# Nanobody mutations against an acyl carrier protein

Target, an acyl carrier protein from Alphaproteobacteria: MLGKISEIIVDVLDLDDLSPESITRETTADDVEGWDSLQHVRILTSIERSFGFRFASDEIAELRDVGELVDRVATKIA

Starting nanobody (VHH): QVQLQESGGGLVQAGGSLRLSCAASGSISDDDIVGWYRQAPGKQREFVAISYRSFTDYAGSVKGRFTISRDNAKNTVYLQMNSLEPEDTAVYYCNVESESGSYWGQGTQVTVSA

In silico complex, binder last:
């Protein structure tokens, strides 16, 4: 789960020196240069398309780190 | 292909208001990400506002003064700008992110004088 979500994050951000392996459950948007509000929404919409579900509108704003994102996705597809 | 055309820019005194419009040549749905960006001379383009479904967000410098909205029936995105300040002077760009691609307008100049 983390691996697949980390690949989506890296693909959307498209940063030269960012790899999926460098992303951990504790990684936050503030830890990653270029992860602004546009990229945040693009990451979430890519996850929605990849896993076949939709986030609630309040969920879009309230994810603190990648670990919460992974856990939320796991709950949505369970 | 979607083409975007901004309008509504111009010269306004500080404290004034403007409403920008962005007309799209194709359909805009709630699943499309829409946004406004701006670029002042000699600076990098910066985020202003984004809308996706019922989620909206704003740059801290414009929060409470600017409002993004859209009318999907008219394929139009709006930016209502109130309490304008000279630092808001920039070219404003509309952006639509859809499954078919990322589309940008040509920009509309907003100039706020003291």
């Amino acid at each position: 789960m983390l691996g697949k979500i980390s690949e989506i994050i890296v693909d959307v951000l498209d940063l030269d020196d960012l790899s999926p392996e460098s992303i951990t459950r504790e990684t936050t948007a503030d830890d990653v240069e270029g992860w602004d509000s546009l990229q945040h929404v693009r990451i979430l919409t890519s996850i929605e398309r990849s896993f076949g579900f939709r986030f609630a509108s309040d969920e879009i704003a309230e994810l603190r780190d990648v670990g919460e994102l992974v856990d939320r996705v796991a709950t949505k597809i369970a | 292909q979607v083409q975007l055309q901004e309008s509504g820019g111009g010269l306004v005194q500080a404290g004034g208001s403007l409403r920008l419009s962005c007309a799209a040549s194709g359909s805009i749905s709630d699943d499309d990400i829409v946004g406004w960006y701006r670029q002042a001379p000699g600076k990098q383009r910066e985020f202003v506002a984004i809308s996706y479904r019922s989620f909206t967000d704003y740059a801290g410098s414009v929060k409470g003064r600017f409002t993004i909205s859209r009318d999907n029936a008219k394929n139009t995105v709006y930016l209502q700008m109130n309490s304008l300040e000279p630092e808001d002077t920039a070219v404003y760009y509309c952006n639509v992110e859809s499954e078919s691609g990322s589309y940008w307008g040509q920009g509309t100049q907003v100039t706020v004088s003291a």

The site on the target was mostly helical. It included one stretch carrying Ser37, Leu38, Val41, Leu44, Thr45 and Glu48, a loop containing Arg54 and Phe55, and a second helical stretch with Ser57, Ile60 and Ala61. The starting nanobody met it with all three CDR loops and part of its framework. Residues are numbered sequentially along each chain, not by an antibody scheme. All structures and changes in binding were computed, not measured.

1. The first variant carried D31N in CDR1, where the binder's Asp31 formed a salt bridge with target Arg54. The mutation was predicted to be neutral. Asn31 hydrogen-bonded to the same arginine, suggesting that an uncharged partner served about as well.

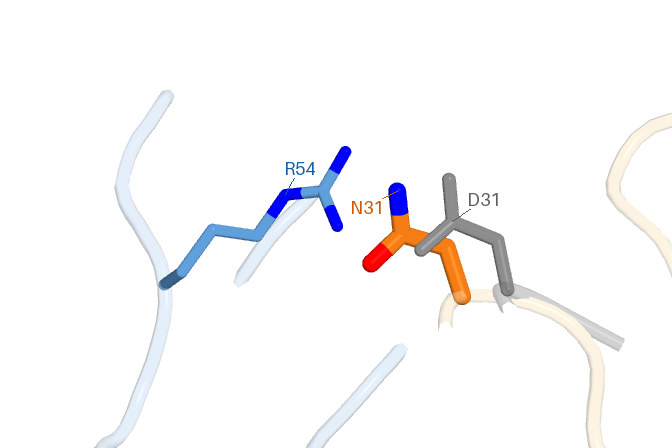
D31N beside target Arg54, with the old side chain in gray, the new one in orange and the target in blue. Only one of the repeated predictions is pictured each time, with dashes for its possible hydrogen bonds; some don't hold up in repeat predictions, and the text doesn't count them.

2. D31G removed the same side chain, the partner of target Arg54, altogether. By the score, this variant was level with the starting design. Gly31 had no lasting contact with the target, so the salt bridge probably contributed little, as is common for ion pairs that compete with water.

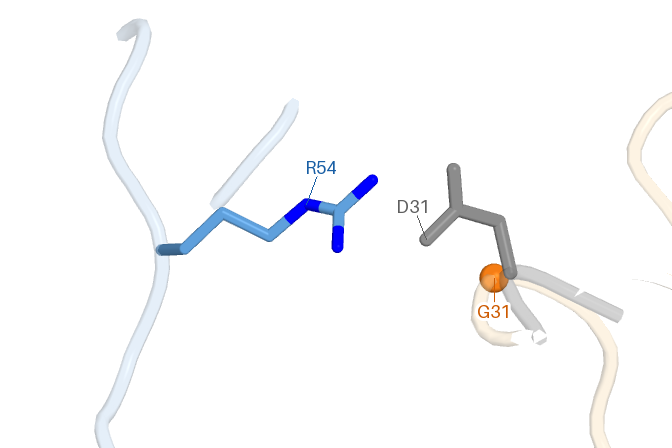
D31G, shown with target Arg54.

3. Ile33 of CDR1, which rested against target Val41 and Arg42, was replaced in I33P. The predicted effect was neutral. Pro33 touched target Val41 and Thr45, while binder Tyr37 gained a hydrogen bond to target Asp36 and the backbone of binder Ser98 gained one to target Arg49. The compact ring seemed an adequate substitute, though the added bonds brought no net benefit.

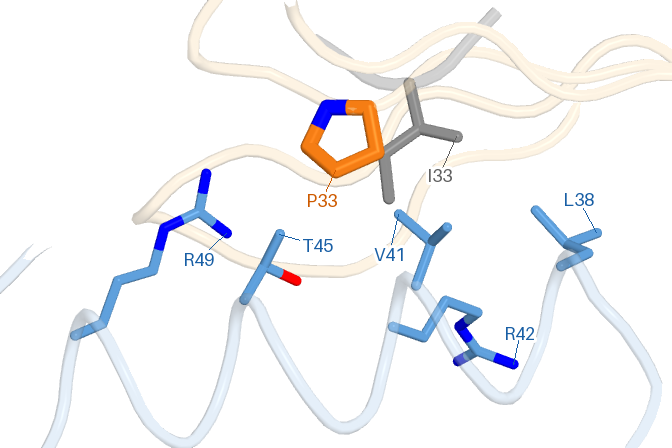
I33P among target Leu38, Val41, Arg42, Thr45 and Arg49.

4. This variant combined I33P, S54G and E99P. In the binder, Ile33 had touched target Val41 and Arg42, Ser54 of CDR2 had hydrogen-bonded to target Ser57, and Glu99 of CDR3 had lain against target Arg49 in a salt bridge. Together the mutations were predicted to be neutral. Pro33 again met target Val41 and Thr45, Gly54 and Pro99 only grazed their former partners, and binder Trp104 reached target Leu38. The lost polar contacts may have been minor, or offset by the new packing.

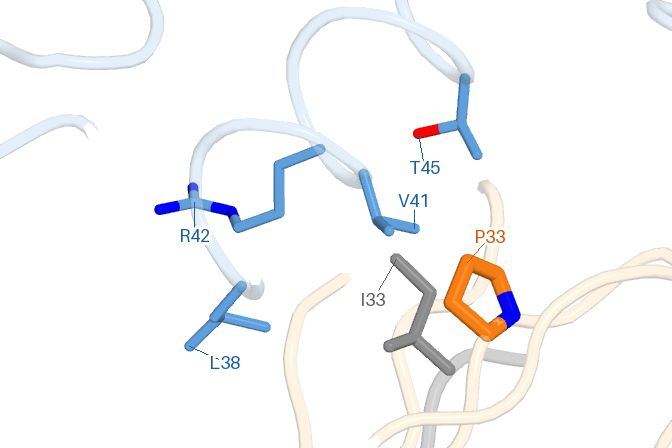
The I33P mutation of this variant, with target Leu38, Val41, Arg42 and Thr45.

5. I50M altered a CDR2 isoleucine that contacted target Ser37, Leu38 and Val41. The variant was neither superior nor inferior by the score. Met50 retained only Val41, and binder Phe47 lost target Ser37. A flexible nonpolar side chain was apparently tolerated despite the sparser contact.

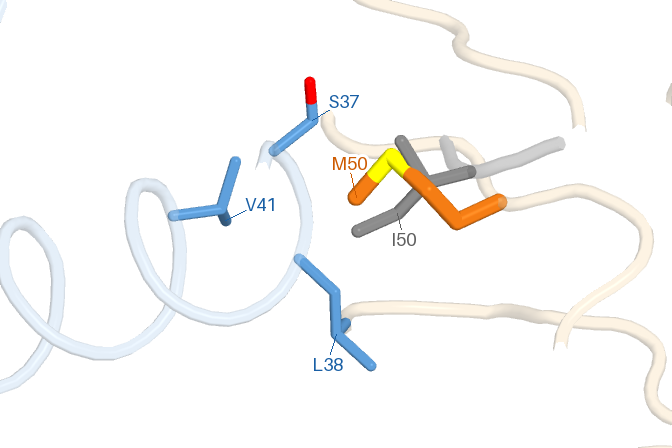
I50M next to target Ser37, Leu38 and Val41.

6. R53D reversed a charge in CDR2, where Arg53 formed a salt bridge with target Glu48 but also pressed against the positive target Arg54. No appreciable change in binding was predicted. Asp53 merely brushed target Ser57, and binder Tyr52 gained a hydrogen bond to target Arg54. Losing an attraction and relieving a repulsion may have cancelled out.

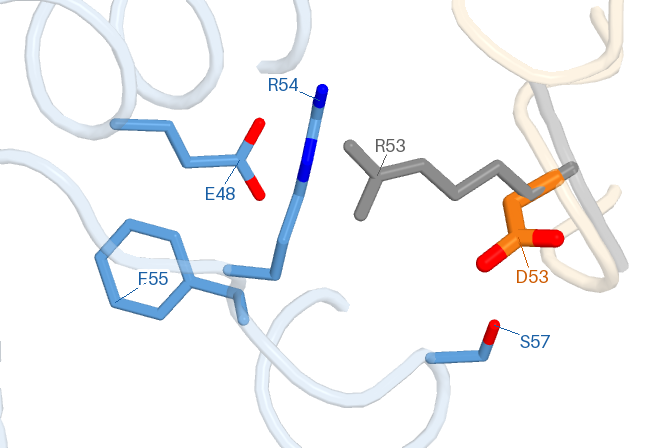
R53D with target Glu48, Arg54, Phe55 and Ser57.

7. The binder's Asp57, a CDR2 residue hydrogen-bonded to target Ser37, was shortened by D57S. This was predicted to be neutral. The new serine kept the bond, which suggested that a small polar group sufficed without a charge.

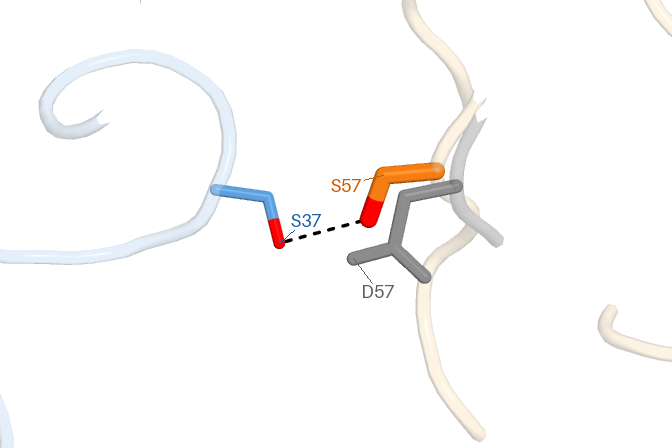
D57S opposite target Ser37.

8. F55Y added a hydroxyl to the CDR2 ring that lay on target Val41, Ile60 and Ala61. The score did not separate this variant from the start. Tyr55 covered the same residues, and its hydroxyl apparently found no useful partner.

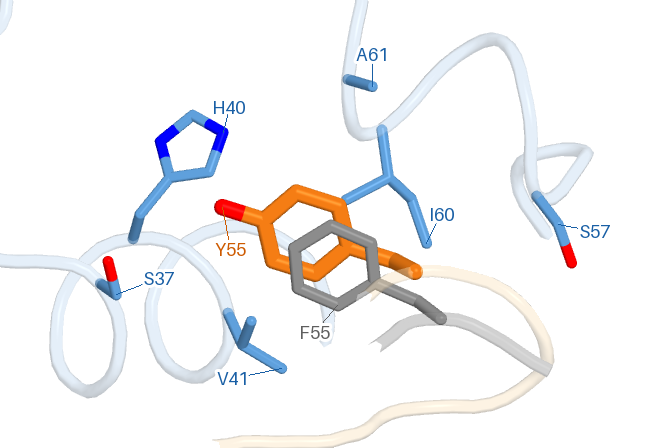
F55Y with target residues including Val41, Ile60 and Ala61.

9. S54D placed a negative charge where binder Ser54 had hydrogen-bonded to target Ser57. The prediction was neutral. Asp54 scarcely reached that serine, another hint that this bond mattered little in the starting design.

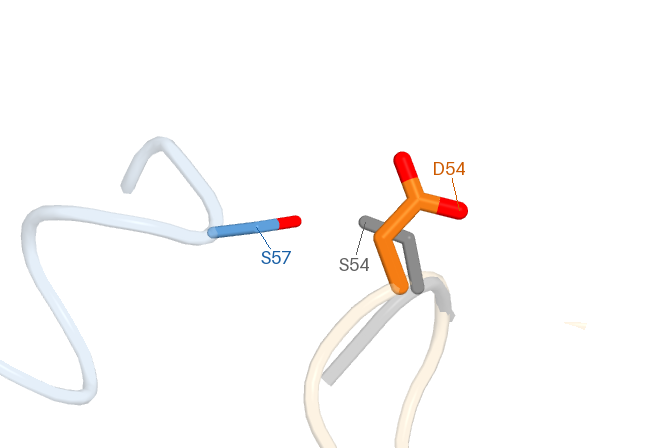
S54D near target Ser57.

10. D31E lengthened the acidic CDR1 side chain paired with target Arg54. It was predicted to be neutral, leaving the starting sequence as the best design so far. Glu31 preserved the salt bridge. With aspartate, asparagine, glycine and glutamate all comparable, this position appeared permissive.

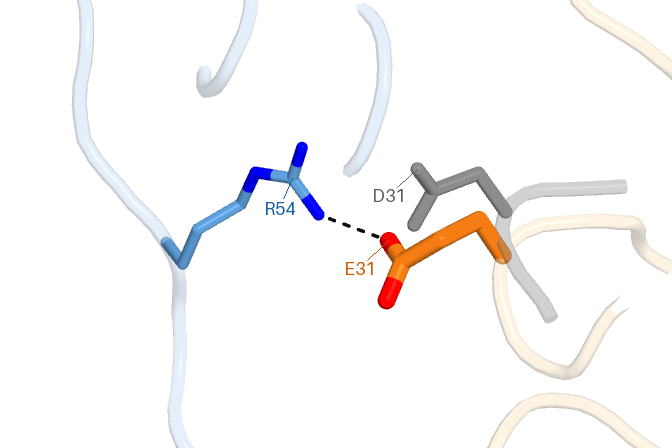
D31E alongside target Arg54.

11. Y52W enlarged a CDR2 aromatic residue that sat against target Val41, Thr45 and Ile60 and hydrogen-bonded to target Glu48. The mutation was predicted to be beneficial, and the variant became the best design so far. Trp52 gave up the hydrogen bond but kept the packing and extended it to target Leu44. Nearby, binder Phe55 traded target Ala61 for Ser37, binder Phe47 left target Ser37, and binder Arg53 stopped pressing on target Arg54. The broader indole ring probably covered enough nonpolar surface to outweigh the losses.

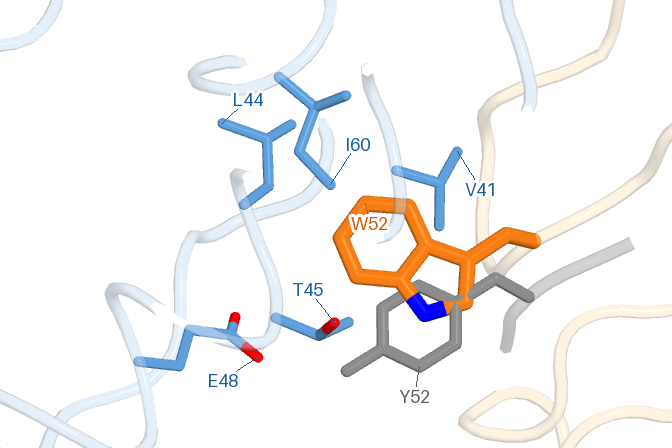
Y52W among target Val41, Leu44, Thr45, Glu48 and Ile60.

12. With Trp52 in place, S98N changed a CDR3 serine that had no persistent contact with the target. The variant was superior by the score, and the mutation was carried forward with Y52W. Asn98 made no persistent contact either, so the interface offered no explanation for the gain.

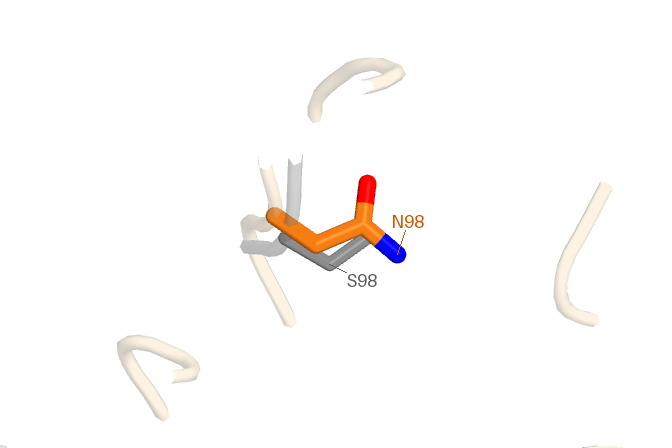
S98N, with no target residue close enough to be drawn.

13. R53L replaced the binder arginine that now formed a salt bridge with target Glu48, hydrogen-bonded to the backbone of target Phe55 and lay near target Arg54. It was predicted to be deleterious, and the variant was set aside. Leu53 settled against target Phe55, Ser57 and Ile60. Binder Asp31 and Ile33 gained packing with target Arg54 and Thr45 respectively, and binder Ile50 exchanged target Ser37 for Val41. In this setting the new packing may not have repaid the lost polar bonds, although R53D had shed the salt bridge harmlessly in the starting design.

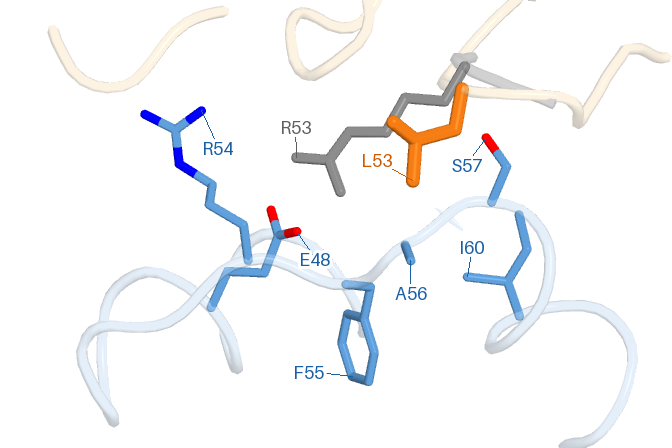
R53L with target Glu48, Arg54, Phe55, Ser57 and Ile60.

14. E97G removed a CDR3 side chain that formed a salt bridge with target Arg42. By the score, the variant was inferior to the best design so far. Gly97 made no stable contact, and binder Phe55 lost touch with target Ser37. The missing ion pair could have contributed, but glycine might also have loosened the loop.

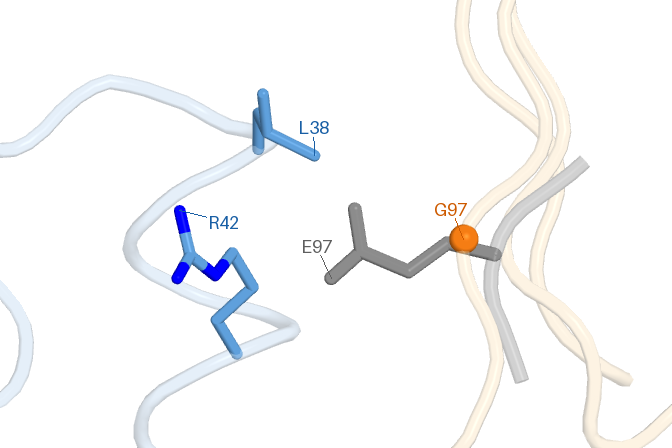
E97G near target Leu38 and Arg42.

15. D32L put a nonpolar residue in place of a CDR1 aspartate that did not consistently touch the target. The mutation was predicted to be neutral and was not kept. Leu32 likewise found no partner, which probably explained the indifference, although binder Glu99 gained packing against target Arg49.

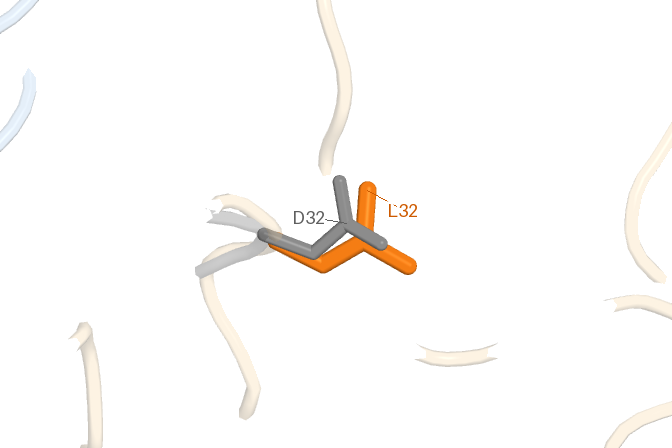
D32L, with no target residue within drawing range.

16. R53L, F55L and Y58A were made together in CDR2. Binder Arg53 had bonded to target Glu48 and the backbone of target Phe55, close to target Arg54. Binder Phe55 had touched target Ser37 and Val41, while Tyr58 had no regular contact. The combination was predicted to be strongly beneficial and became the best design so far. Leu53 lay against target Phe55, Ser57 and Ile60, Leu55 kept target Val41, and Ala58 remained out of contact. Binder Ile33, Phe47 and Ile50 gained target Thr45, Leu38 and Val41 respectively. Since R53L alone had been deleterious in the same design, the gain required one or both of its companions. Their smaller side chains may have let the loop seat better, but neither was tested alone.

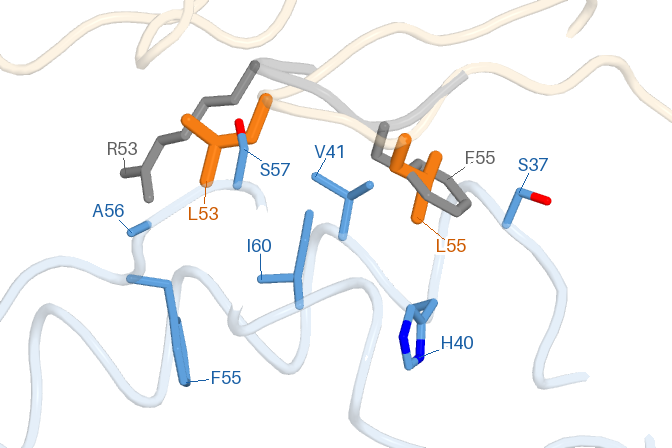
R53L and F55L with target Ser37, His40, Val41, Phe55, Ser57 and Ile60.

17. E97G was applied to this new design, in which binder Glu97 no longer had a steady partner on the target. The mutation was again predicted to be deleterious and was dropped. Gly97 also lacked a partner, while binder Leu55 gained target His40. A penalty with no salt bridge to lose pointed toward an indirect cause, perhaps the shape or flexibility of CDR3.

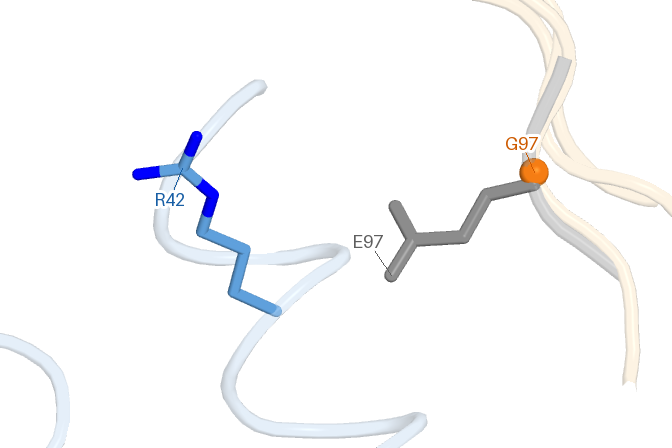
E97G, shown with target Arg42.

18. I28L changed the branching of a CDR1 side chain with no sustained target contact. The variant was about equal by the score and was not retained. Leu28 also stayed off the interface, as might be expected of a conservative swap.

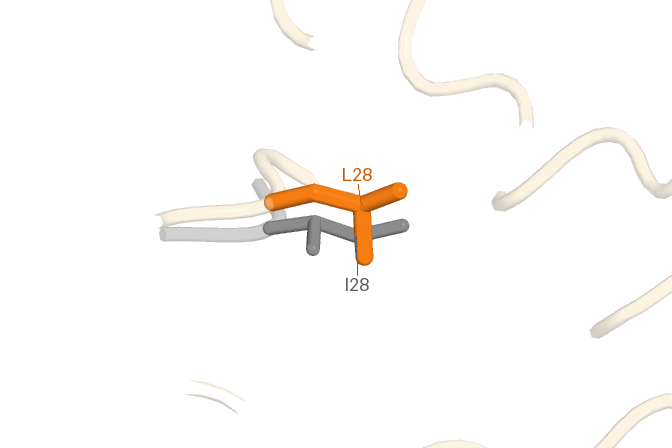
I28L, with no target residue near enough to show.

19. I33L made the same substitution at binder Ile33, which rested on target Val41 and Thr45. This variant was far inferior by the score. Leu33 kept only Val41, and binder Ser54 lost both its packing against target Ser57 and its hydrogen bond to that residue's backbone. Proline, tolerated here in the starting design, had reached Thr45, so shape probably mattered more than hydrophobicity alone. Leucine branches farther from the backbone than isoleucine and may have disturbed the seating of CDR2.

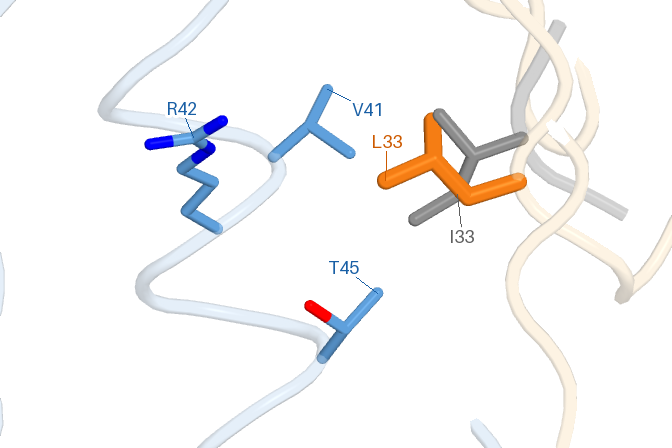
I33L beside target Val41, Arg42 and Thr45.

The best design overall was variant 16, carrying Y52W, R53L, F55L, Y58A and S98N. It was far superior to the start by the score, though its interface was modelled with only moderate confidence.

Final nanobody: QVQLQESGGGLVQAGGSLRLSCAASGSISDDDIVGWYRQAPGKQREFVAISWLSLTDAAGSVKGRFTISRDNAKNTVYLQMNSLEPEDTAVYYCNVENESGSYWGQGTQVTVSA

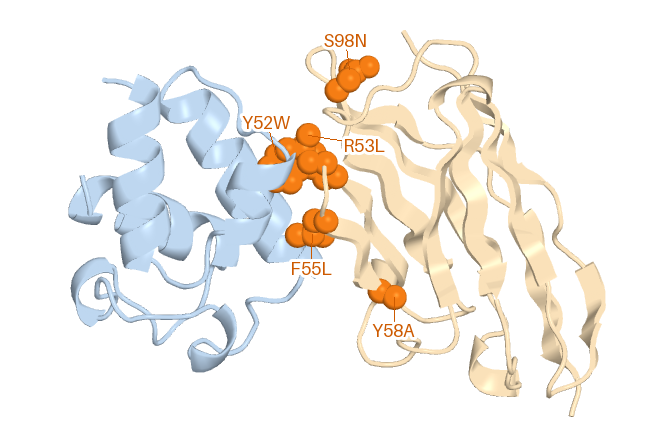
The final complex, with the target in pale blue, the binder in pale orange and the side chains that differ from the start as orange spheres.

Against this target, the predictions favored close nonpolar coverage of Val41 and its surroundings, chiefly by CDR2. Binder position 52 did best with a large aromatic, tryptophan spanning target Val41, Leu44, Thr45, Phe55 and Ile60. Leucine at 53 covered target Phe55 and Ile60, but was favored only in the variant that also had smaller residues at 55 and 58. Position 33 suited a compact nonpolar residue such as isoleucine, while binder Ile50 and the framework aromatics Tyr37 and Phe47 gathered around target Leu38.

Polar contacts completed the modelled interface, with binder Ser54 at target Ser57, binder Asp57 at target Ser37 and binder Glu99 at target Arg54. These binder positions, like 31, had tolerated substitution in the starting design. Asparagine was preferred at 98 for no evident reason. The changes the predictions argued against were leucine at 33, glycine at 97 and leucine at 53 on its own.